# Tuning a nanobody against a bacterial YchJ-like domain

The target is a bacterial YchJ-like middle NTF2-like domain-containing protein, possibly just one domain of it: MLTEPCPCQSKKNYQDCCQRYHKDPSKVPTTEHLLRARYTAFVYKLPNFIKQTMIEPALKAYDENFILHSPAQWKSLRILNKDKGGEFDNEGTIQFIVTCLETKESTKPFSVKENSLFKRINGFWVYEKALSIENNPISN

The starting binder is a 113-residue nanobody: EVQLVESGGGVVQPGGSLRLSCVASRITYNIIFWAWYRQTPGNQRDWLATIFFRGATQYADSVKGRFTVSRDNAKNTVYLQMNSLRPEDTALYYCRDVLYDYWGQGTLVTVSS

Co-folded model of the target and the binder:
């Protein structure tokens, strides 16, 4: 088992954090756990988990080739705000920032700030759409 | 909502060149991964090229060396320079914001002798 820190920056190892949800998406208890698991799936290039955890309209944007072959290097995830999305909710939103380098050779990161809508459908948390998007180059 | 509009299509002879443009409007963010696709009738859209916000590029093998993607961030515009055009390049050409799945309406390129 990998003992490396989880990319989602929960301060847990991957095996004790997002890996359990990558093995079984039905076990995701909250929107925060889903967001962390989806972020980590982009880092580890796990297209099946990404596809299984989205619905329309977000599902139209699912792009397996981008997930597997993009040179982007996802560097950090920071959660800014949450509304609902707990174990007993059926919907919720999360505002977050991710940073990335566009390629392995890039030295200047880029930030994406998004407010995302999530729903519980048939017992599963899924990503539905972005409610707002901002992004900016980071000058370091 | 975000609107992407392609232009620059037309009729050209084999071996000729065209430059396509795609302008983004009604946008409140930067397009990080801006891509070009093309489609022939009855087929799926084929990816051609992607340009990243700071200018890194990727190309499909079928167009590498003939097509060049570039962007002007101040004008919210992406370009596709197409050289050494062949009859099989005849298609409807689309630009796309990859992360958020916005598409333009397409611009037609016809390569015929």

The site spans a helical patch of the target (Ala61, Asn65, Phe66, His69), loops carrying Asp63, Pro71 and Glu102, and strands carrying Phe110, Val112, Ile133 and Asn135. Numbering is sequential along each chain rather than by an antibody scheme.

Every structure here is predicted and every outcome computed, with nothing measured. Each candidate mutates the best design so far, called the reference.

## CDR1 and CDR2

The first candidate puts leucine in place of Ile32, phenylalanine in place of Thr50 and asparagine in place of Phe53. Ile32 rests against target Phe110 and Asn135, Phe53 meets target Pro137, and Thr50 has no lasting partner. With these mutations, the binder likely ranks far above the start, and it becomes the reference. Leu32 keeps the same neighbours, Phe50 covers target Asn65 and Phe66, and the Asn53 backbone hydrogen-bonds to target Glu102. The nanobody also repositions, bringing its framework Trp47 onto the helix. Extra burial there may help, but the credit is shared.

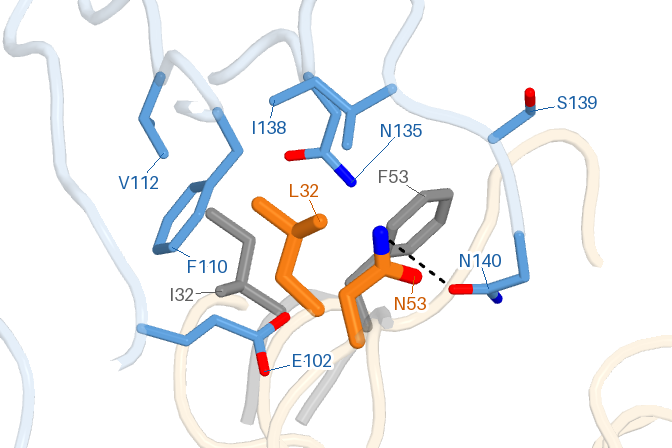
Leucine for Ile32 and asparagine for Phe53 near target Glu102, Phe110 and Asn135, with old side chains gray, new ones orange and target residues blue. In every panel, a dashed line is a polar contact in that particular model; some don't hold up in repeat predictions, and the text doesn't count them.

Next come tyrosine in place of Arg54, which lies along target Glu102 and Lys108, and serine in place of Gln58, which leans on target His69. Predicted affinity is greatly improved, and both mutations carry forward. Tyr54 keeps both neighbours, though not the hydrogen bond to the Lys108 backbone, while Ser58 retains a bond to the His69 backbone. Framework Tyr37 now reaches target Asp63. A neutral ring may suit the lysine's long side chain better than another positive charge does.

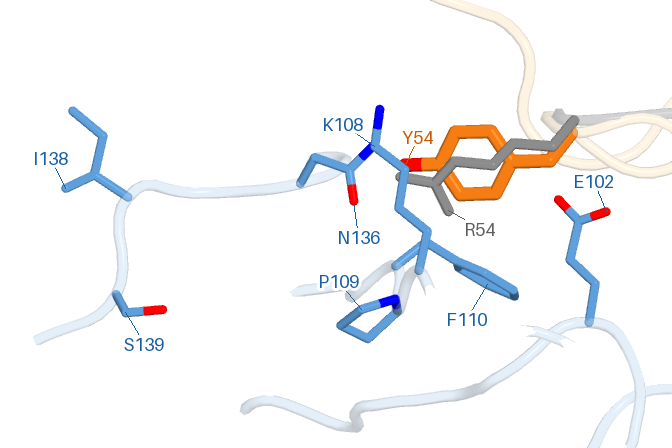
Tyrosine for Arg54, with target Glu102, Lys108 and Phe110.

In CDR1, take lysine in place of Tyr29, which grazes target Asn135, and tyrosine in place of Leu32, beside target Phe110 and Asn135. Relative to the reference, predicted binding deteriorates. Yet Lys29 forms a salt bridge with target Glu134, and Tyr32 hydrogen-bonds to target Asn136. Binder Tyr37 loses its snug fit against target Asp63, so the new bonds may come at a cost elsewhere.

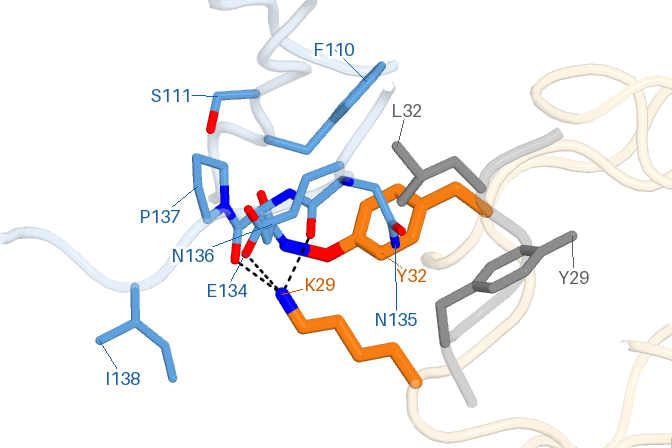
Lysine for Tyr29 and tyrosine for Leu32, with target Phe110, Glu134, Asn135 and Asn136.

## CDR3 and CDR2

Tyr100 sits against target Ile133 and hydrogen-bonds to its backbone. Phenylalanine in place of Tyr100 is roughly neutral for predicted affinity, so the reference stays. The ring still meets Ile133, suggesting that the lost hydroxyl contributes little.

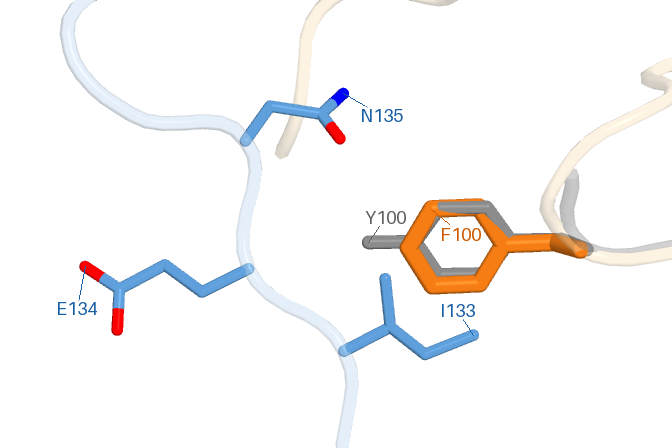
Phenylalanine for Tyr100, with target Ile133, Glu134 and Asn135.

Now consider histidine in place of Phe52 and lysine in place of Tyr54. Phe52 nestles among target Phe66, Ser70, Pro71, Ala72, Glu102 and Phe110, while Tyr54 spans target Glu102 and Lys108. Modelled binding worsens sharply. His52 only skims the pocket, Lys54 leaves Lys108, and the backbone bonds from binder positions 53 and 54 to Glu102 disappear. A polar ring probably suits this largely nonpolar pocket poorly, although the lysine could also be responsible.

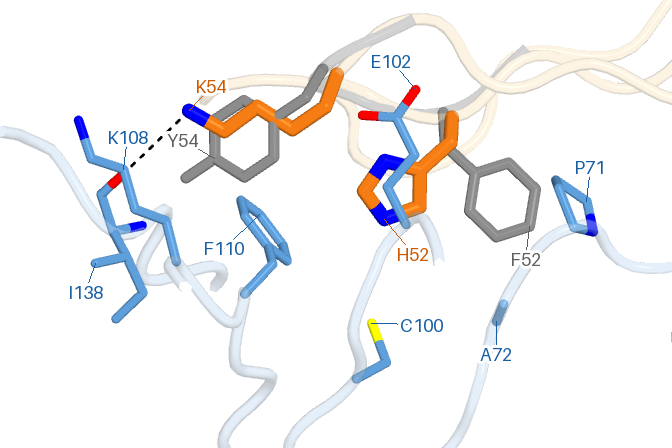
Histidine for Phe52 and lysine for Tyr54, with target Pro71, Glu102, Lys108 and Phe110.

Arg96 makes a salt bridge with target Asp63 and a hydrogen bond to the backbone of target Ala61. With asparagine in place of Arg96, the binder likely ranks far below the reference. Asn96 holds neither partner, presumably because it is short and uncharged.

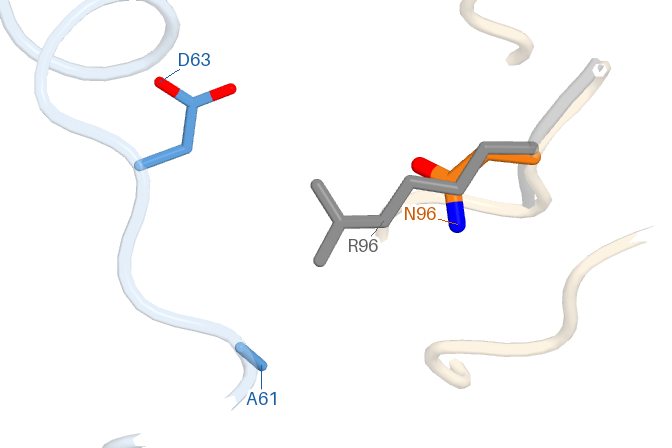
Asparagine for Arg96, with target Ala61 and Asp63.

Another candidate has threonine in place of Phe50, isoleucine in place of Asn53 and arginine in place of Tyr54. Phe50 covers target Asn65 and Phe66, while the other two bond to target Glu102 through their backbones. Expected affinity is reduced. Thr50 retains only Phe66, Ile53 loses its bond, and binder Tyr37 lets go of target Asp63. Arg54 regains its bond to the target Lys108 backbone, which apparently cannot compensate.

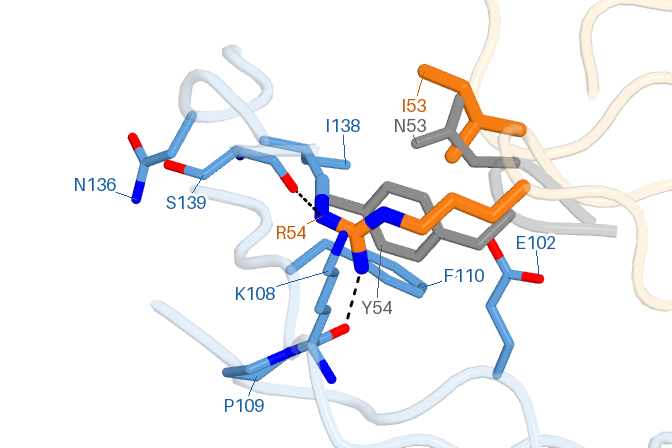
Isoleucine for Asn53 and arginine for Tyr54, with target Glu102, Lys108 and Phe110.

## Contacts along the target strands

The next mutations are methionine in place of Phe33, histidine in place of Tyr54 and aspartate in place of Tyr100. The old rings respectively meet target Phe66 and Phe110, Glu102 and Lys108, and Ile133. Predicted binding deteriorates steeply. Met33 loses Phe110, His54 loses Lys108, and Asp100 hardly reaches Ile133. Shrinking three aromatic contacts together probably leaves too little surface buried.

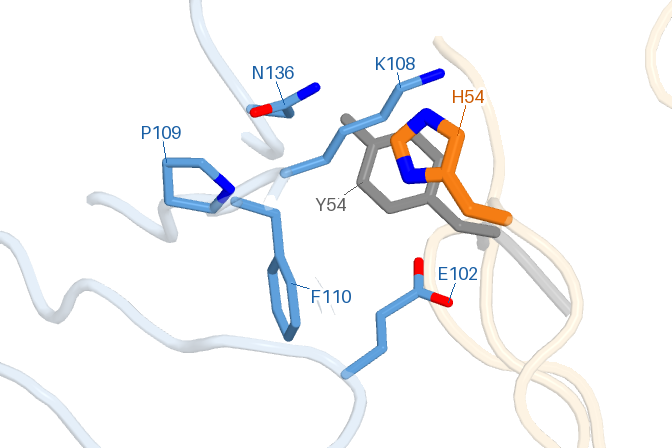
Histidine for Tyr54, with target Glu102, Lys108 and Phe110.

Then there is leucine in place of Phe33, which bridges target Phe66 and Phe110, with glycine in place of Leu99, which covers target Val112 and Ile133. This pair greatly reduces predicted affinity. Leu33 reaches only Phe66, Gly99 offers no side chain, and binder Val98 loses Phe66. Both mutations plausibly leave gaps over hydrophobic surface.

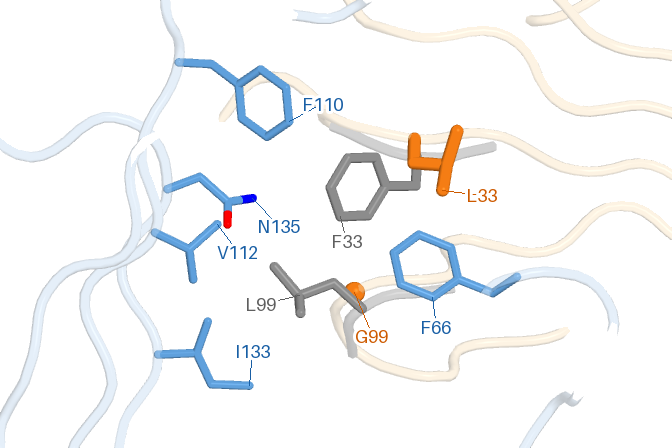
Leucine for Phe33 and glycine for Leu99, with target Phe66, Phe110, Val112 and Ile133.

A further candidate combines glutamine in place of Leu32, glutamate in place of Thr57 and glutamate in place of Asp101. Leu32 adjoins target Phe110 and Asn135, Thr57 brushes target Pro71, and Asp101 touches target Ala61. Computed binding worsens greatly. Gln32 keeps its neighbours, Glu57 finds no partner, and Glu101 moves to target Lys60. Binder Ser58 also loses its bond to target His69. A polar amide beside Phe110 may be costly, but the contacts single out no cause.

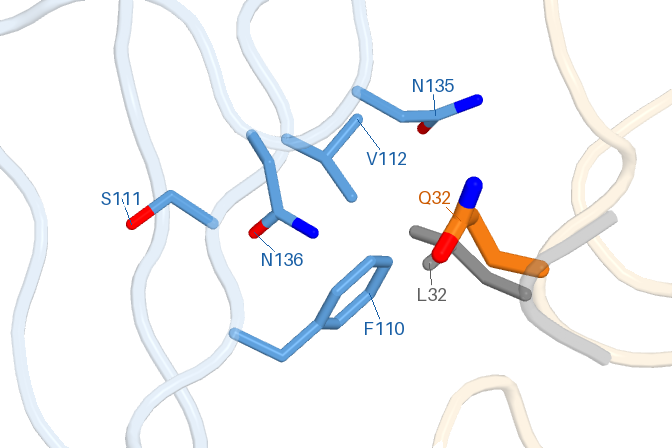
Glutamine for Leu32, with target Phe110, Val112 and Asn135.

## Around target Asp63 and Phe66

With valine in place of Arg96, the partner of target Ala61 and Asp63, the binder likely ranks far below the reference. Val96 engages neither, and binder Tyr37 loosens from Asp63. Nonpolar bulk seems no substitute for charge and reach.

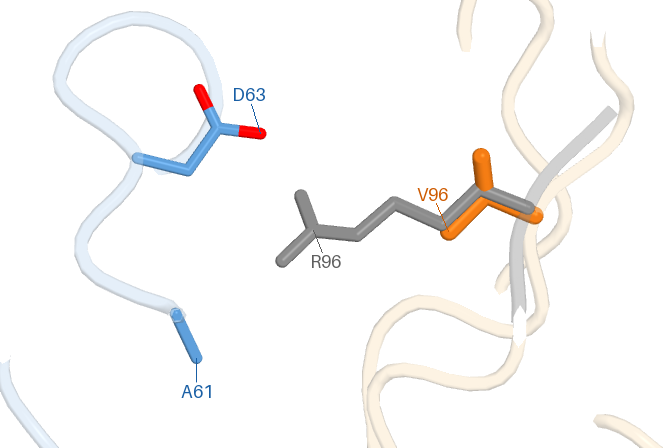
Valine for Arg96, with target Ala61 and Asp63.

What about lysine in place of Arg96, facing the same two target residues? Predicted affinity is reduced, though less than with asparagine or valine. Lys96 keeps the Asp63 salt bridge but misses the Ala61 backbone, and binder Tyr37 again loosens. Arginine's branched head can probably serve both partners at once.

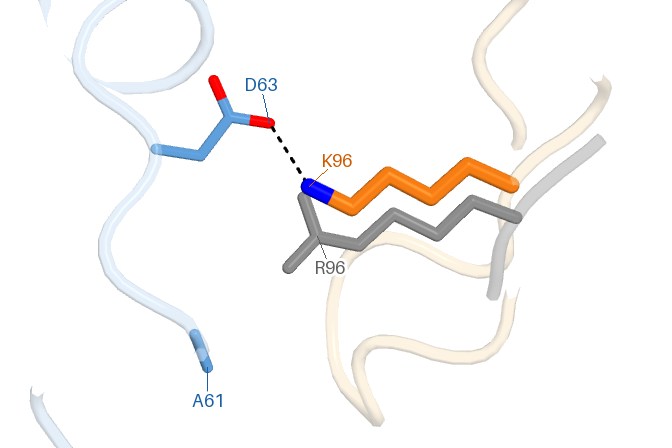
Lysine for Arg96, with target Ala61 and Asp63.

Take methionine in place of Phe50, the ring over target Asn65 and Phe66. Modelled binding deteriorates. Met50 keeps only Phe66, binder Phe33 loses that residue, and binder Tyr37 releases target Asp63, which now lies near the like charge of binder Asp46. The Phe33 and Tyr37 losses also accompany Thr50, suggesting that the ring helps seat the nanobody on the helix.

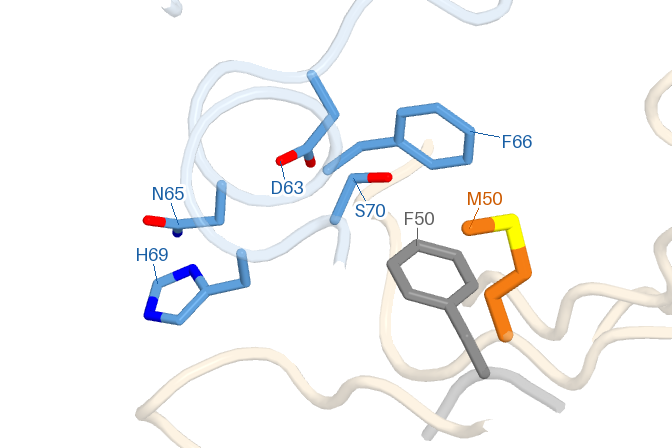
Methionine for Phe50, with target Asp63, Asn65, Phe66 and His69.

## The pocket by target Pro71 and the neighbouring strand

Phe52 reaches from target Phe66 and Ser70 across to Pro71, Ala72, Glu102 and Phe110. Leucine in place of Phe52 enhances predicted affinity and gives a new reference. Leu52 gives up Phe66 and Ser70, but binder Phe33 gains target Ala72 and Trp74, and binder Phe50 gains target His69. A smaller side chain that remains nonpolar may let the neighbouring rings settle closer.

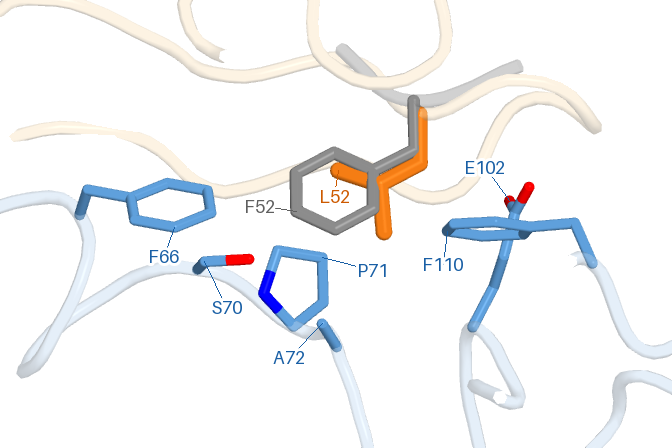
Leucine for Phe52, with target Phe66, Pro71, Ala72, Glu102 and Phe110.

Now consider valine in place of Leu32, glycine in place of Thr57 and tyrosine in place of Leu99. These positions respectively meet target Phe110 and Asn135, graze target Pro71, and cover target Val112. Predicted binding worsens, so the reference stands. Val32 and Gly57 keep their neighbours and Tyr99 adds target Ile133, but binder Phe33 loses target Ala72 and binder Tyr37 loosens from target Asp63. The contacts do not reveal which mutation is responsible.

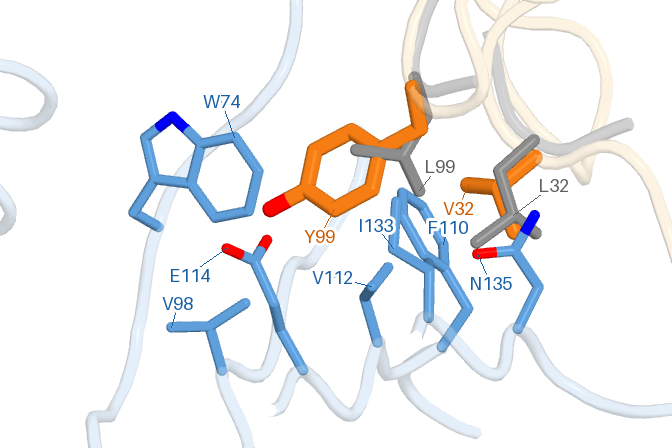
Valine for Leu32 and tyrosine for Leu99, with target Phe110, Val112, Ile133 and Asn135.

## What this target wants

The best design carries Leu32, Phe50, Leu52, Asn53, Tyr54 and Ser58. It is predicted to bind far better than the start, with a confidently modelled interface.

Final sequence: EVQLVESGGGVVQPGGSLRLSCVASRITYNILFWAWYRQTPGNQRDWLAFILNYGATSYADSVKGRFTVSRDNAKNTVYLQMNSLRPEDTALYYCRDVLYDYWGQGTLVTVSS

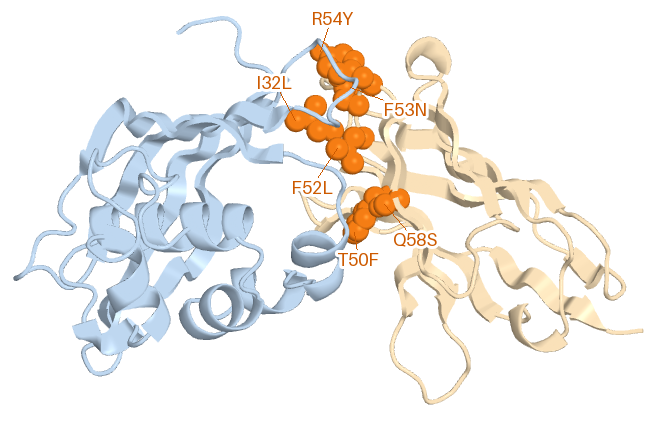
The final complex, with the target pale blue, the binder pale orange and side chains that differ from the start as orange spheres.

The predictions favor a hydrophobic centre with polar anchors around it. Single mutations give the firmest guidance: arginine at binder position 96 for target Asp63 and Ala61, phenylalanine at 50 over the helix, and leucine at 52 beside target Pro71. At 100, either tyrosine or phenylalanine serves against target Ile133.

Combined mutations more tentatively favor binder Phe33 between target Phe66 and Phe110, leucines at 32 and 99 against the strands, and Tyr54 along target Lys108. The best model also has backbone hydrogen bonds from binder residues 53 to 56 to target Glu102, with framework Tyr37 bonded to target Asp63.

Avoid replacing Arg96, stripping the rings from 33 or 50, or making the centre more polar. An extra salt bridge or contact at the rim does not by itself mean better predicted binding.